Target: an N-acetyltransferase from Gulosibacter (the sequence may be one domain of it).

Target sequence: MTQANASDTTPAEYSYSKDPGNNRYVVHYDDEIVGFASYRELADGVHFDHTVVDQAHQGTGVASKLVRFALDDFERTSKLALIPDCSYVDAWLKRHPDYQHLTEARA

Starting binder, an 80-residue minibinder: SKEREEDLDYYINAFEFFLNNIEELKNMSLSEFRFWERIAEPIEKAVKEGKLSEKDKKKFEEFKKLLQEIKEELEKKASQ

Backbone model:
Amino acid sequence: MTQANASDTTPAEYSYSKDPGNNRYVVHYDDEIVGFASYRELADGVHFDHTVVDQAHQGTGVASKLVRFALDDFERTSKLALIPDCSYVDAWLKRHPDYQHLTEARA
Amino acid sequence: SKEREEDLDYYINAFEFFLNNIEELKNMSLSEFRFWERIAEPIEKAVKEGKLSEKDKKKFEEFKKLLQEIKEELEKKASQ
């Protein structure tokens, strides 16, 4: 099968979703996984401990959008404190003050 | 503006996720397997450049061994 058929598809795009079976949020590019943000629930809160994006997709804003997607979902689905073990998420929170309240448990 | 050291830490930390979640990941799709192959590429380069500690190199070797086993299982299923 030739590679020419790829040119007949619609433009590729990023999609974001939750993969709860692996305790992570994932990003796909044209149906291929290209990144994730993982979490673990511990006694002191939900630890966001890894953020990984395929090198070919770095620098496109996708990691920032993935973290935003994850934290938007976390806000809706959990009252526990967000613990930013991952340095990327920690730095992201510093750049996005509207999300910093998530680091405290909510009633 | 991500620094190169921060990018390397992301990949090293991904191996910890992989190893800690192997029971869930061992049945991964071909698409996810290819994702992990791509994640391994910059680390192979970093190893050749002498940028990983011995501890991280050992962790990476364990990751590669498990990924190879998953590859063999995927190839086995594809040949049924």

Everything reported here about structure and binding is a computed prediction; nothing has been measured.

## Phe35 to Trp

Phe35 to Trp, in the binder's helix 2, is tested against the starting design, which serves as the first reference. Predicted affinity is far lower. In the reference, Phe35 packs against target Ile33, Val34, Gly35 and Phe36; with Trp35 the model finds no binding arrangement it trusts. Tryptophan is also aromatic but larger, so the likely problem is fit. The reference stays as it was.

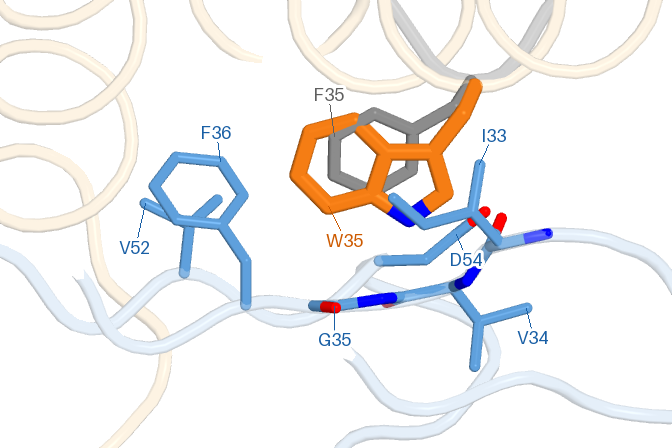
Binder Phe35 to Trp, old side chain gray and new one orange, laid onto the earlier design's pose, with target Ile33, Val34, Gly35, Phe36, Val52 and Asp54 in blue. The close-ups each come from a single predicted structure, whose polar contacts are dashed; the description keeps to bonds found in a majority of the models.

## Asn13 to Gln with Arg38 to Tyr

This variant combines Asn13 to Gln in helix 1 with Arg38 to Tyr in helix 2, and it is much less likely to bind, by the model. Asn13 uses its backbone to hydrogen-bond target His50. Arg38 forms a salt bridge with target Asp54, packs against it, and hydrogen-bonds the backbone of target Ile33. No dependable pose remains to show either new residue at work. Losing arginine's positive charge beside Asp54 may contribute, but the pair cannot be separated. Neither mutation is kept.

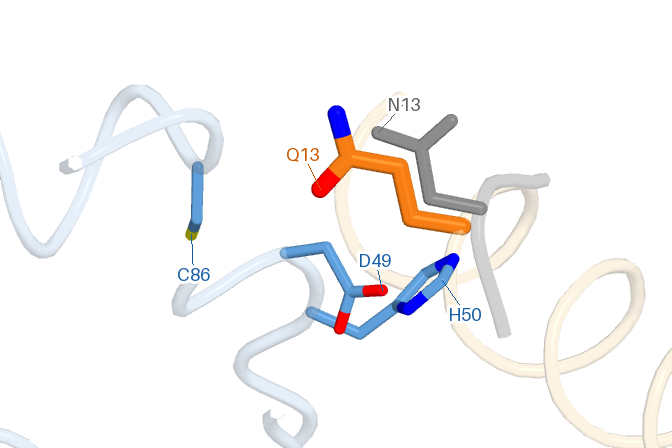
Binder Asn13 to Gln, laid onto the earlier design's pose, with target Asp49, His50 and Cys86.

## Glu32 to Gln with Pro42 to His

Glu32 to Gln and Pro42 to His, both in helix 2, are made together. The variant scores far below the reference, which is retained. Glu32 pairs with target Arg24 in a salt bridge and packs against target Ile33, while Pro42 only grazes target Gln55. The variant's pose is too uncertain to read. Glutamine is close to glutamate in size but uncharged, so loss of the charge pair is a plausible cause, though His42 is not ruled out.

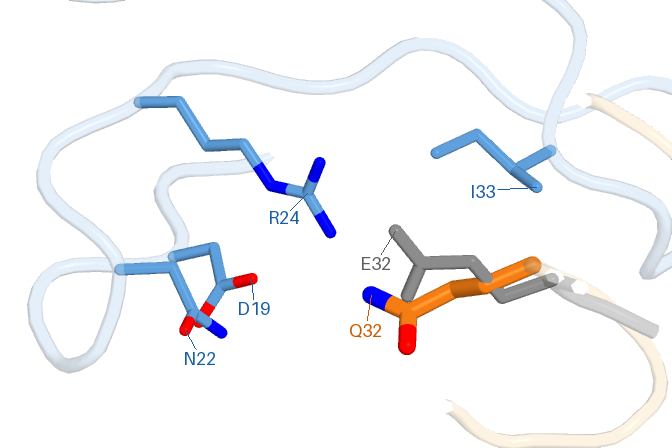
Binder Glu32 to Gln, with target Asp19, Asn22, Arg24 and Ile33.

## Asn13 to Gly

Asn13 to Gly, alone in helix 1, increases predicted affinity, and the variant becomes the new reference. The backbone hydrogen bond to target His50 survives, as it can without any side chain. Elsewhere, binder Arg34 loses its salt bridge with target Glu32, evidently without cancelling the gain. The contacts do not show where the improvement comes from; the smaller residue may simply fit better.

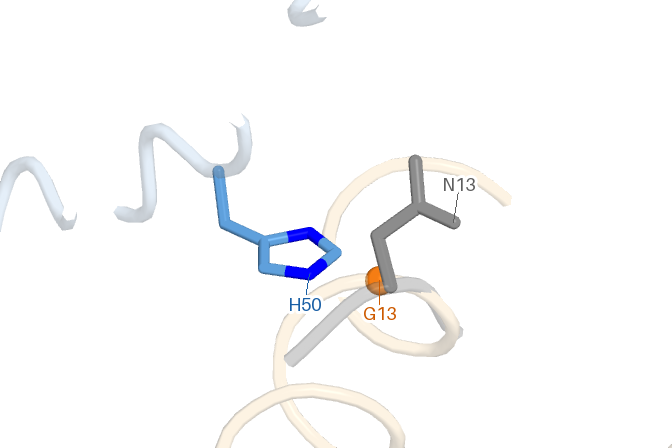
Binder Asn13 to Gly, with target His50.

## Ser31 to Met with Arg38 to Met

Two helix 2 mutations, Ser31 to Met and Arg38 to Met, decrease predicted affinity sharply. In the reference, Ser31 hydrogen-bonds target Glu32, and Arg38 engages target Asp54 by charge and packing as well as the backbone of target Ile33. The model no longer commits to a pose for the variant. Methionine can offer neither side chain's polar contacts, a likely reason for the drop, though the two losses are not told apart. Gly13 remains in the reference; the two methionines do not join it.

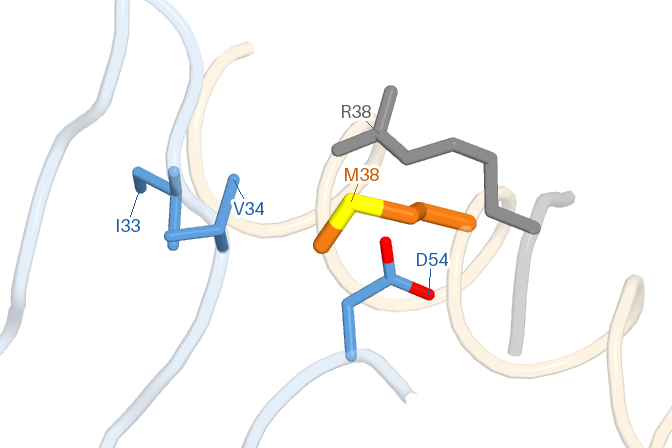
Binder Arg38 to Met, with target Ile33, Val34 and Asp54.

## Tyr11 to Phe with Phe17 to Tyr

Tyr11 to Phe and Phe17 to Tyr move a hydroxyl group from one helix 1 position to another. The variant is more likely to bind, by the model, and both mutations enter the reference. Position 11 gives up a hydrogen bond to target Gln58 and now packs against target Gln55. Tyr17 keeps the packing of Phe17 against target Arg24, Phe36, Ser38 and His50, and adds a hydrogen bond to the backbone of target Asn22. That extra bond may help, but the gain belongs to the pair.

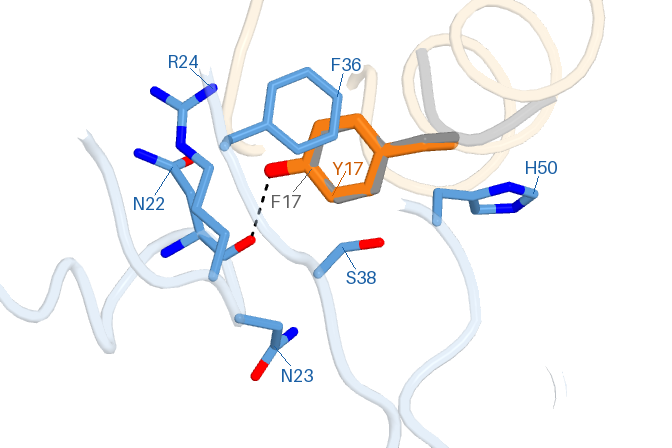
Binder Phe17 to Tyr, with target Asn22, Asn23, Arg24, Phe36, Ser38 and His50.

## Phe35 to Met with Arg38 to Ile

Phe35 to Met and Arg38 to Ile alter two neighboring contact points in helix 2. Predicted affinity is far lower than the reference's, and both are dropped. Before the change, Phe35 covers target Ile33 through Phe36, while Arg38 forms salt bridges with target Glu32 and Asp54 and hydrogen-bonds the backbone of Ile33. Afterward no pose is convincing. The variant removes an aromatic ring and a positive charge at once, and either loss could matter.

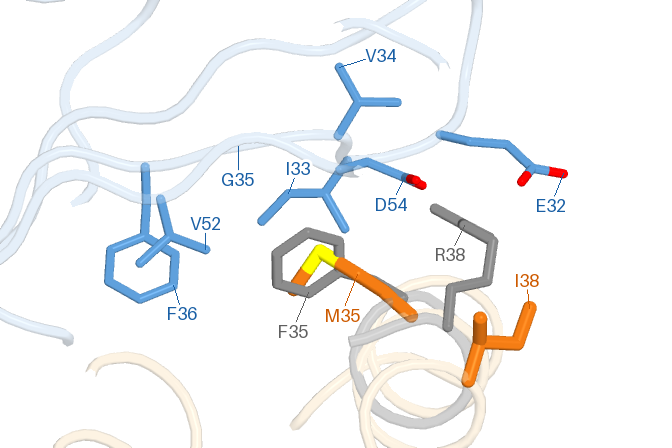
Binder Phe35 to Met and Arg38 to Ile, laid onto the earlier design's pose, with target Glu32, Ile33, Val34, Gly35, Phe36, Val52 and Asp54.

## Phe11 to Leu with Tyr17 to Phe and Leu25 to Gln

Phe11 to Leu, Tyr17 to Phe and Leu25 to Gln all fall in helix 1, and the variant scores far below the reference. Leu11 has no lasting contact where Phe11 packed against target Gln55. Phe17 loses the bond to the backbone of target Asn22 and the packing on target His50. Gln25 gains a hydrogen bond to Asn22, and binder Ser31 gains bonds to the backbones of target Asp31 and Ile33. These additions evidently do not compensate, but which mutation does the damage is unresolved. The reference keeps Phe11, Tyr17 and Leu25.

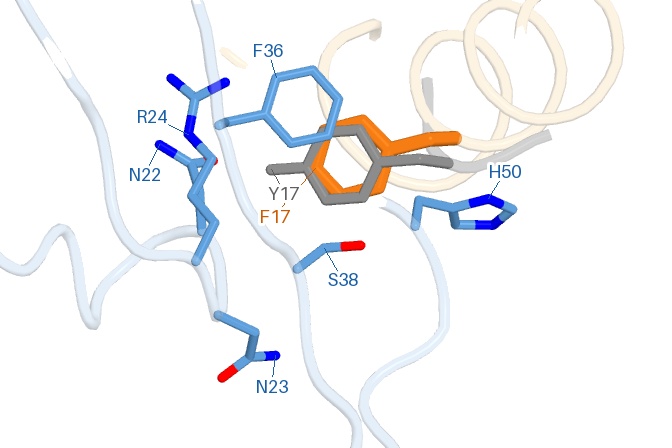
Binder Tyr17 to Phe, with target Asn22, Asn23, Arg24, Phe36, Ser38 and His50.

## Asp9 to Glu with Glu24 to Lys and Lys45 to Gln

Asp9 to Glu and Glu24 to Lys in helix 1 join Lys45 to Gln in helix 2. Predicted affinity is higher, so all three are carried forward. Glu9 gains a hydrogen bond to target Ser87, and Lys24 gains one to the backbone of target Gly21. Position 45 lacks a steady target contact before and after. Binder Tyr10 shifts from target Thr51, Val52 and Val53 to pack against target Tyr88. The longer Glu9 side chain may explain its new reach, but the improvement is shared by the set.

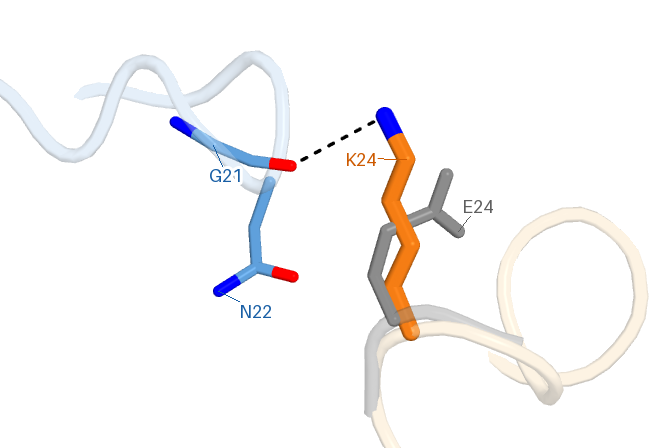
Binder Glu24 to Lys, with target Gly21 and Asn22.

## Leu30 to Phe

Leu30 to Phe, in helix 2, leaves predicted affinity about level with the reference, and the reference is not changed. Neither side chain holds a steady contact with the target, which fits the flat result: added aromatic bulk here has no target surface to meet.

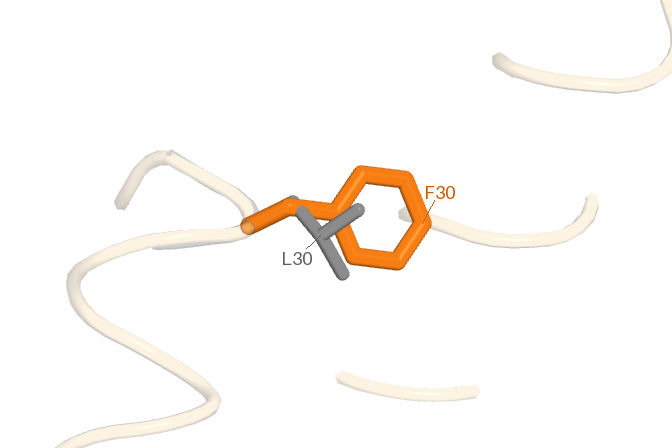
Binder Leu30 to Phe, with no target residue close enough to be drawn.

## Trp36 to Asn

With the single helix 2 mutation Trp36 to Asn, the variant becomes much less likely to bind, by the model. Trp36 packs against target Phe36, and no trustworthy pose survives its replacement. Asparagine is small and polar, so it probably cannot replace the broad aromatic contact with a phenylalanine. Trp36 stays in the reference.

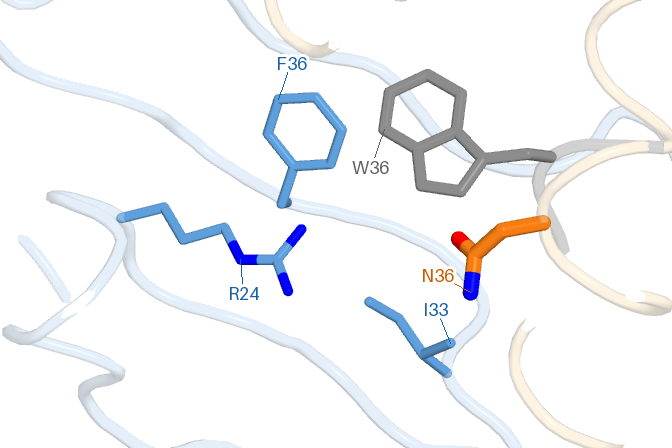
Binder Trp36 to Asn, laid onto the earlier design's pose, with target Arg24, Ile33 and Phe36.

## Asp7 to Glu with Glu37 to Gln

Asp7 to Glu in helix 1 and Glu37 to Gln in helix 2 produce essentially no change in predicted affinity. Glu7 packs against target Gln58, where Asp7 made only slight contact with target Gln55 and Gln58. Residue 37 has no steady target contact in either form. Binder Arg34 also regains its salt bridge with target Glu32. These extra contacts bring no visible benefit, and the reference continues without the mutations.

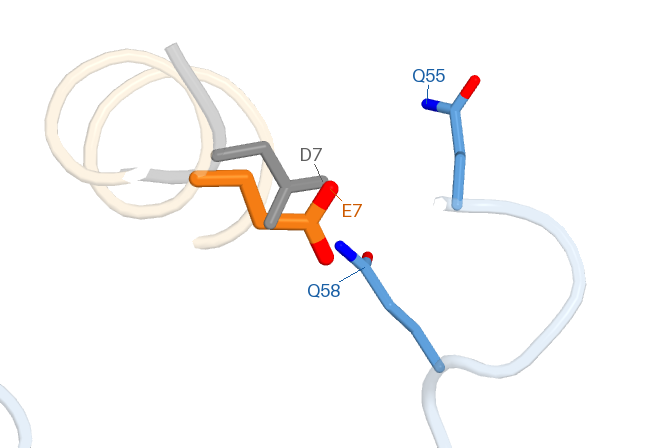
Binder Asp7 to Glu, with target Gln55 and Gln58.

## Asp7 to Glu with Glu16 to Asn

Asp7 to Glu returns, now with Glu16 to Asn, also in helix 1. The variant scores level with the reference, which stands. Glu7 hydrogen-bonds target Gln55 and packs against target Gln58, while residue 16 makes only marginal contact with target His50 before and after. Position 7 seems to lie where a slightly longer acid is tolerated but adds little.

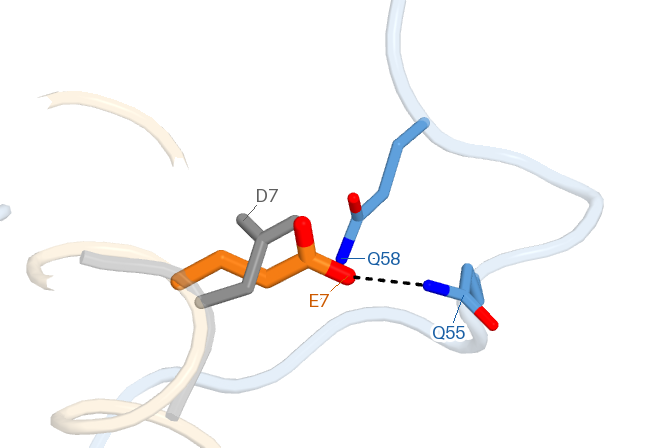
Binder Asp7 to Glu, in the variant with Glu16 to Asn, with target Gln55 and Gln58.

## Glu9 to Arg with Glu16 to Met and Glu32 to Thr

Glu9 to Arg and Glu16 to Met in helix 1 are combined with Glu32 to Thr in helix 2, and predicted affinity decreases drastically. The reference has Glu9 bonded to target Ser87, Glu16 just touching target His50, and Glu32 in a salt bridge with target Arg24. The variant yields no reliable pose. Threonine carries no charge to pair with Arg24, a likely contributor, but three simultaneous mutations prevent a firm assignment. All three glutamates remain.

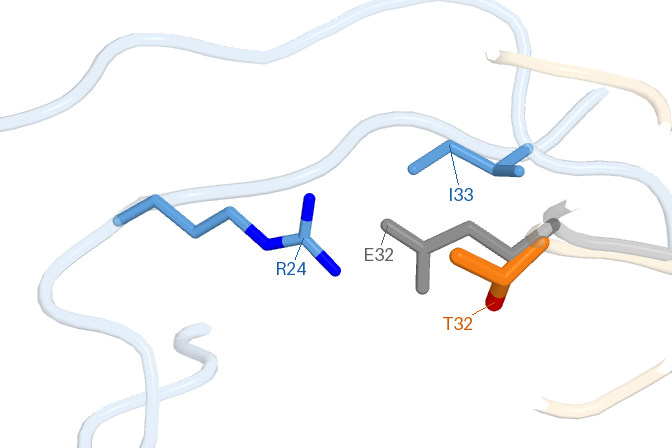
Binder Glu32 to Thr, laid onto the earlier design's pose, with target Arg24 and Ile33.

## Lys51 to Leu with Leu66 to Ala

Lys51 to Leu, in a loop, and Leu66 to Ala, in helix 3, leave the prediction about where it was. Neither position has a steady target contact before or after, consistent with the small effect. Neither mutation is adopted.

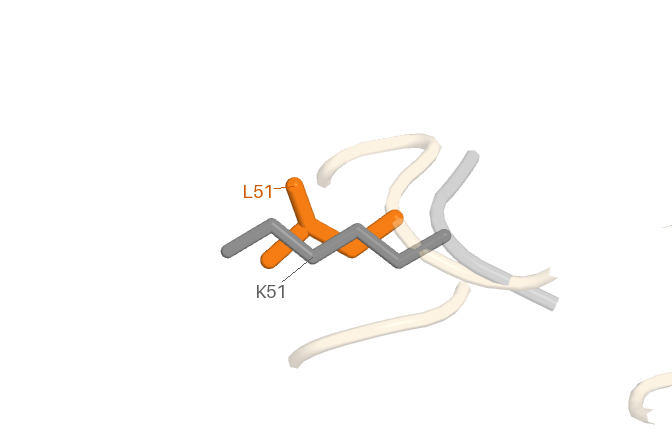
Binder Lys51 to Leu, with no target residue close enough to be drawn.

## Glu9 to Gly with Lys24 to Arg and Phe35 to Leu

Glu9 to Gly and Lys24 to Arg in helix 1 accompany Phe35 to Leu in helix 2. The variant falls far below the reference, which is kept. Gly9 loses the bond to target Ser87, whereas Arg24 keeps the bond to the backbone of target Gly21 and also packs there. Leu35 still meets target Ile33 and Val34 but trades Gly35 and Phe36 for Asp54. Binder Arg38 also loses its bond to the backbone of Ile33. Leucine's lack of an aromatic ring may matter, though the mutations are not separated.

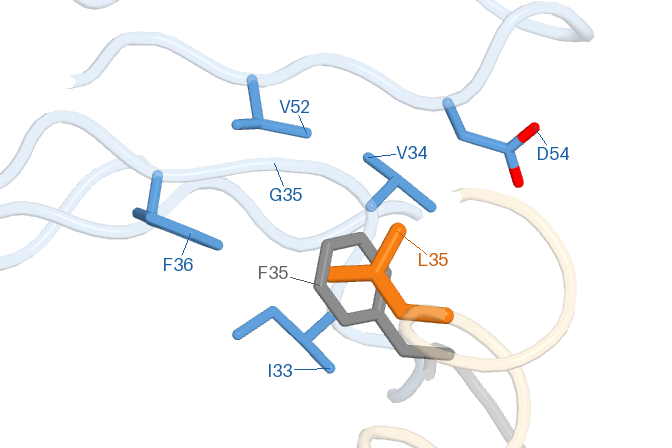
Binder Phe35 to Leu, with target Ile33, Val34, Gly35, Phe36, Val52 and Asp54.

## Asp7 to Glu with Tyr10 to Ala and Ser31 to Ala

Asp7 to Glu and Tyr10 to Ala in helix 1, plus Ser31 to Ala in helix 2, give a predicted affinity close to the reference's. Glu7 again bonds target Gln55 and packs against target Gln58. Ala10 gives up the packing on target Tyr88 for faint contact with target Thr51 and Val52, and Ala31 just touches target Ile33. Those losses appear affordable in this combination. The reference does not change.

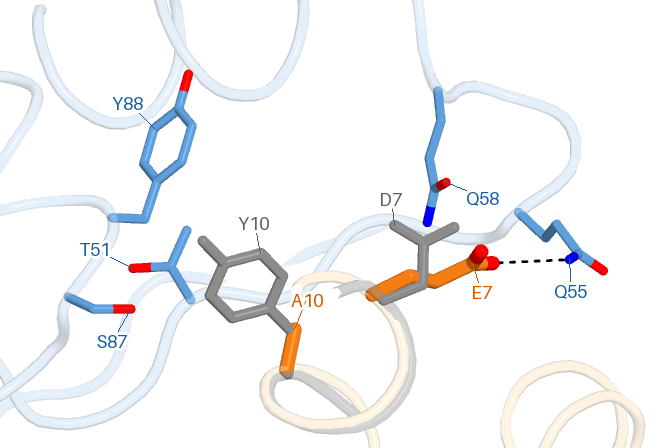
Binder Asp7 to Glu and Tyr10 to Ala, with target Thr51, Gln55, Gln58, Ser87 and Tyr88.

## Tyr10 to Ala

Tyr10 to Ala, now alone, again scores about the same as the reference. The packing on target Tyr88 goes, as does binder Glu9's hydrogen bond to target Ser87, while binder Arg34 gains a salt bridge with target Glu32. The large aromatic side chain at position 10 therefore seems dispensable, at least by prediction. Tyr10 nevertheless remains in the reference.

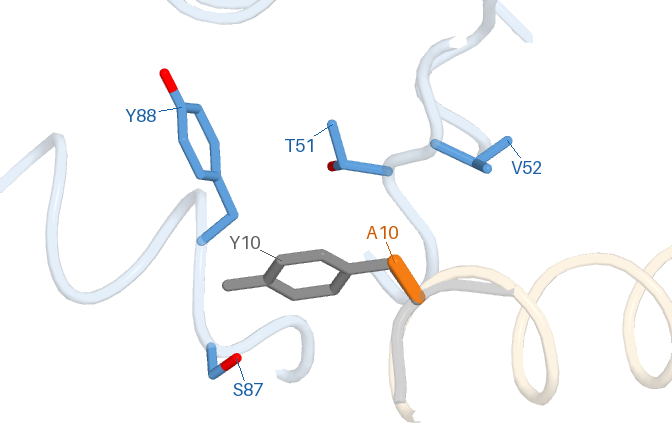
Binder Tyr10 to Ala, with target Thr51, Val52, Ser87 and Tyr88.

## Tyr17 to Arg

Tyr17 to Arg, a single helix 1 mutation, sends predicted affinity far down. Arg17 forms a salt bridge with target Asp49 and hydrogen bonds to target Ser38 and the backbone of target Tyr39. It loses the bond to the backbone of target Asn22 and the packing on target Arg24, Phe36, Ser38 and His50. The new polar contacts probably do not replace the aromatic packing. Tyr17 is kept.

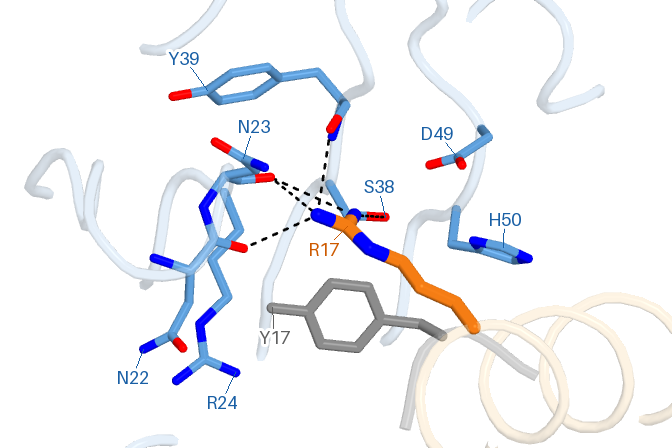
Binder Tyr17 to Arg, with target Asn22, Asn23, Arg24, Ser38, Tyr39, Asp49 and His50.

## Final design

The last reference is the best design overall, with predicted affinity far higher than the start's. It carries Asp9 to Glu, Tyr11 to Phe, Asn13 to Gly, Phe17 to Tyr, Glu24 to Lys and Lys45 to Gln.

Final binder sequence: SKEREEDLEYFIGAFEYFLNNIEKLKNMSLSEFRFWERIAEPIEQAVKEGKLSEKDKKKFEEFKKLLQEIKEELEKKASQ

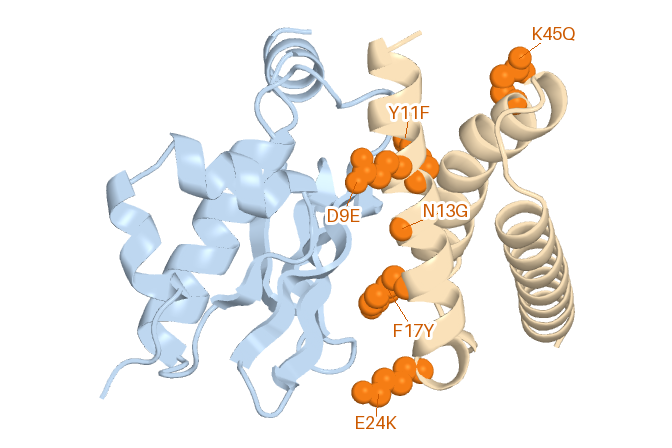
The whole final complex, target pale blue and binder pale orange, with side chains that differ from the start shown as orange spheres.

## What this target wants from a binder

The predictions favor aromatic side chains at three binder positions. Phe35 covers target Ile33 to Phe36, and tryptophan, the one replacement tested alone, fares far worse; methionine and leucine also fail, but in combinations. Trp36 should keep its broad face for target Phe36, not become a small polar residue. Position 17 favors an aromatic residue over arginine; tyrosine looks preferable to phenylalanine, though that comparison always comes with other mutations.

Charge appears to matter in helix 2. Glu32 faces target Arg24, and Arg38 faces target Asp54. Every uncharged substitution tried at either position accompanies a large predicted loss, but never alone, so keeping both charges is prudent, not proven necessary.

At position 13, glycine is favored, with the backbone bond to target His50 intact. Phe11, Glu9 and Lys24 belong to improved combinations, so their individual value is uncertain; the Glu9 bond to target Ser87 can disappear without a clear penalty. Position 10 tolerates alanine, and position 7 accepts either acid. Positions without steady target contact, such as 30, offer little predicted return. What to avoid is trading the aromatic packing or the paired charges for new polar contacts elsewhere.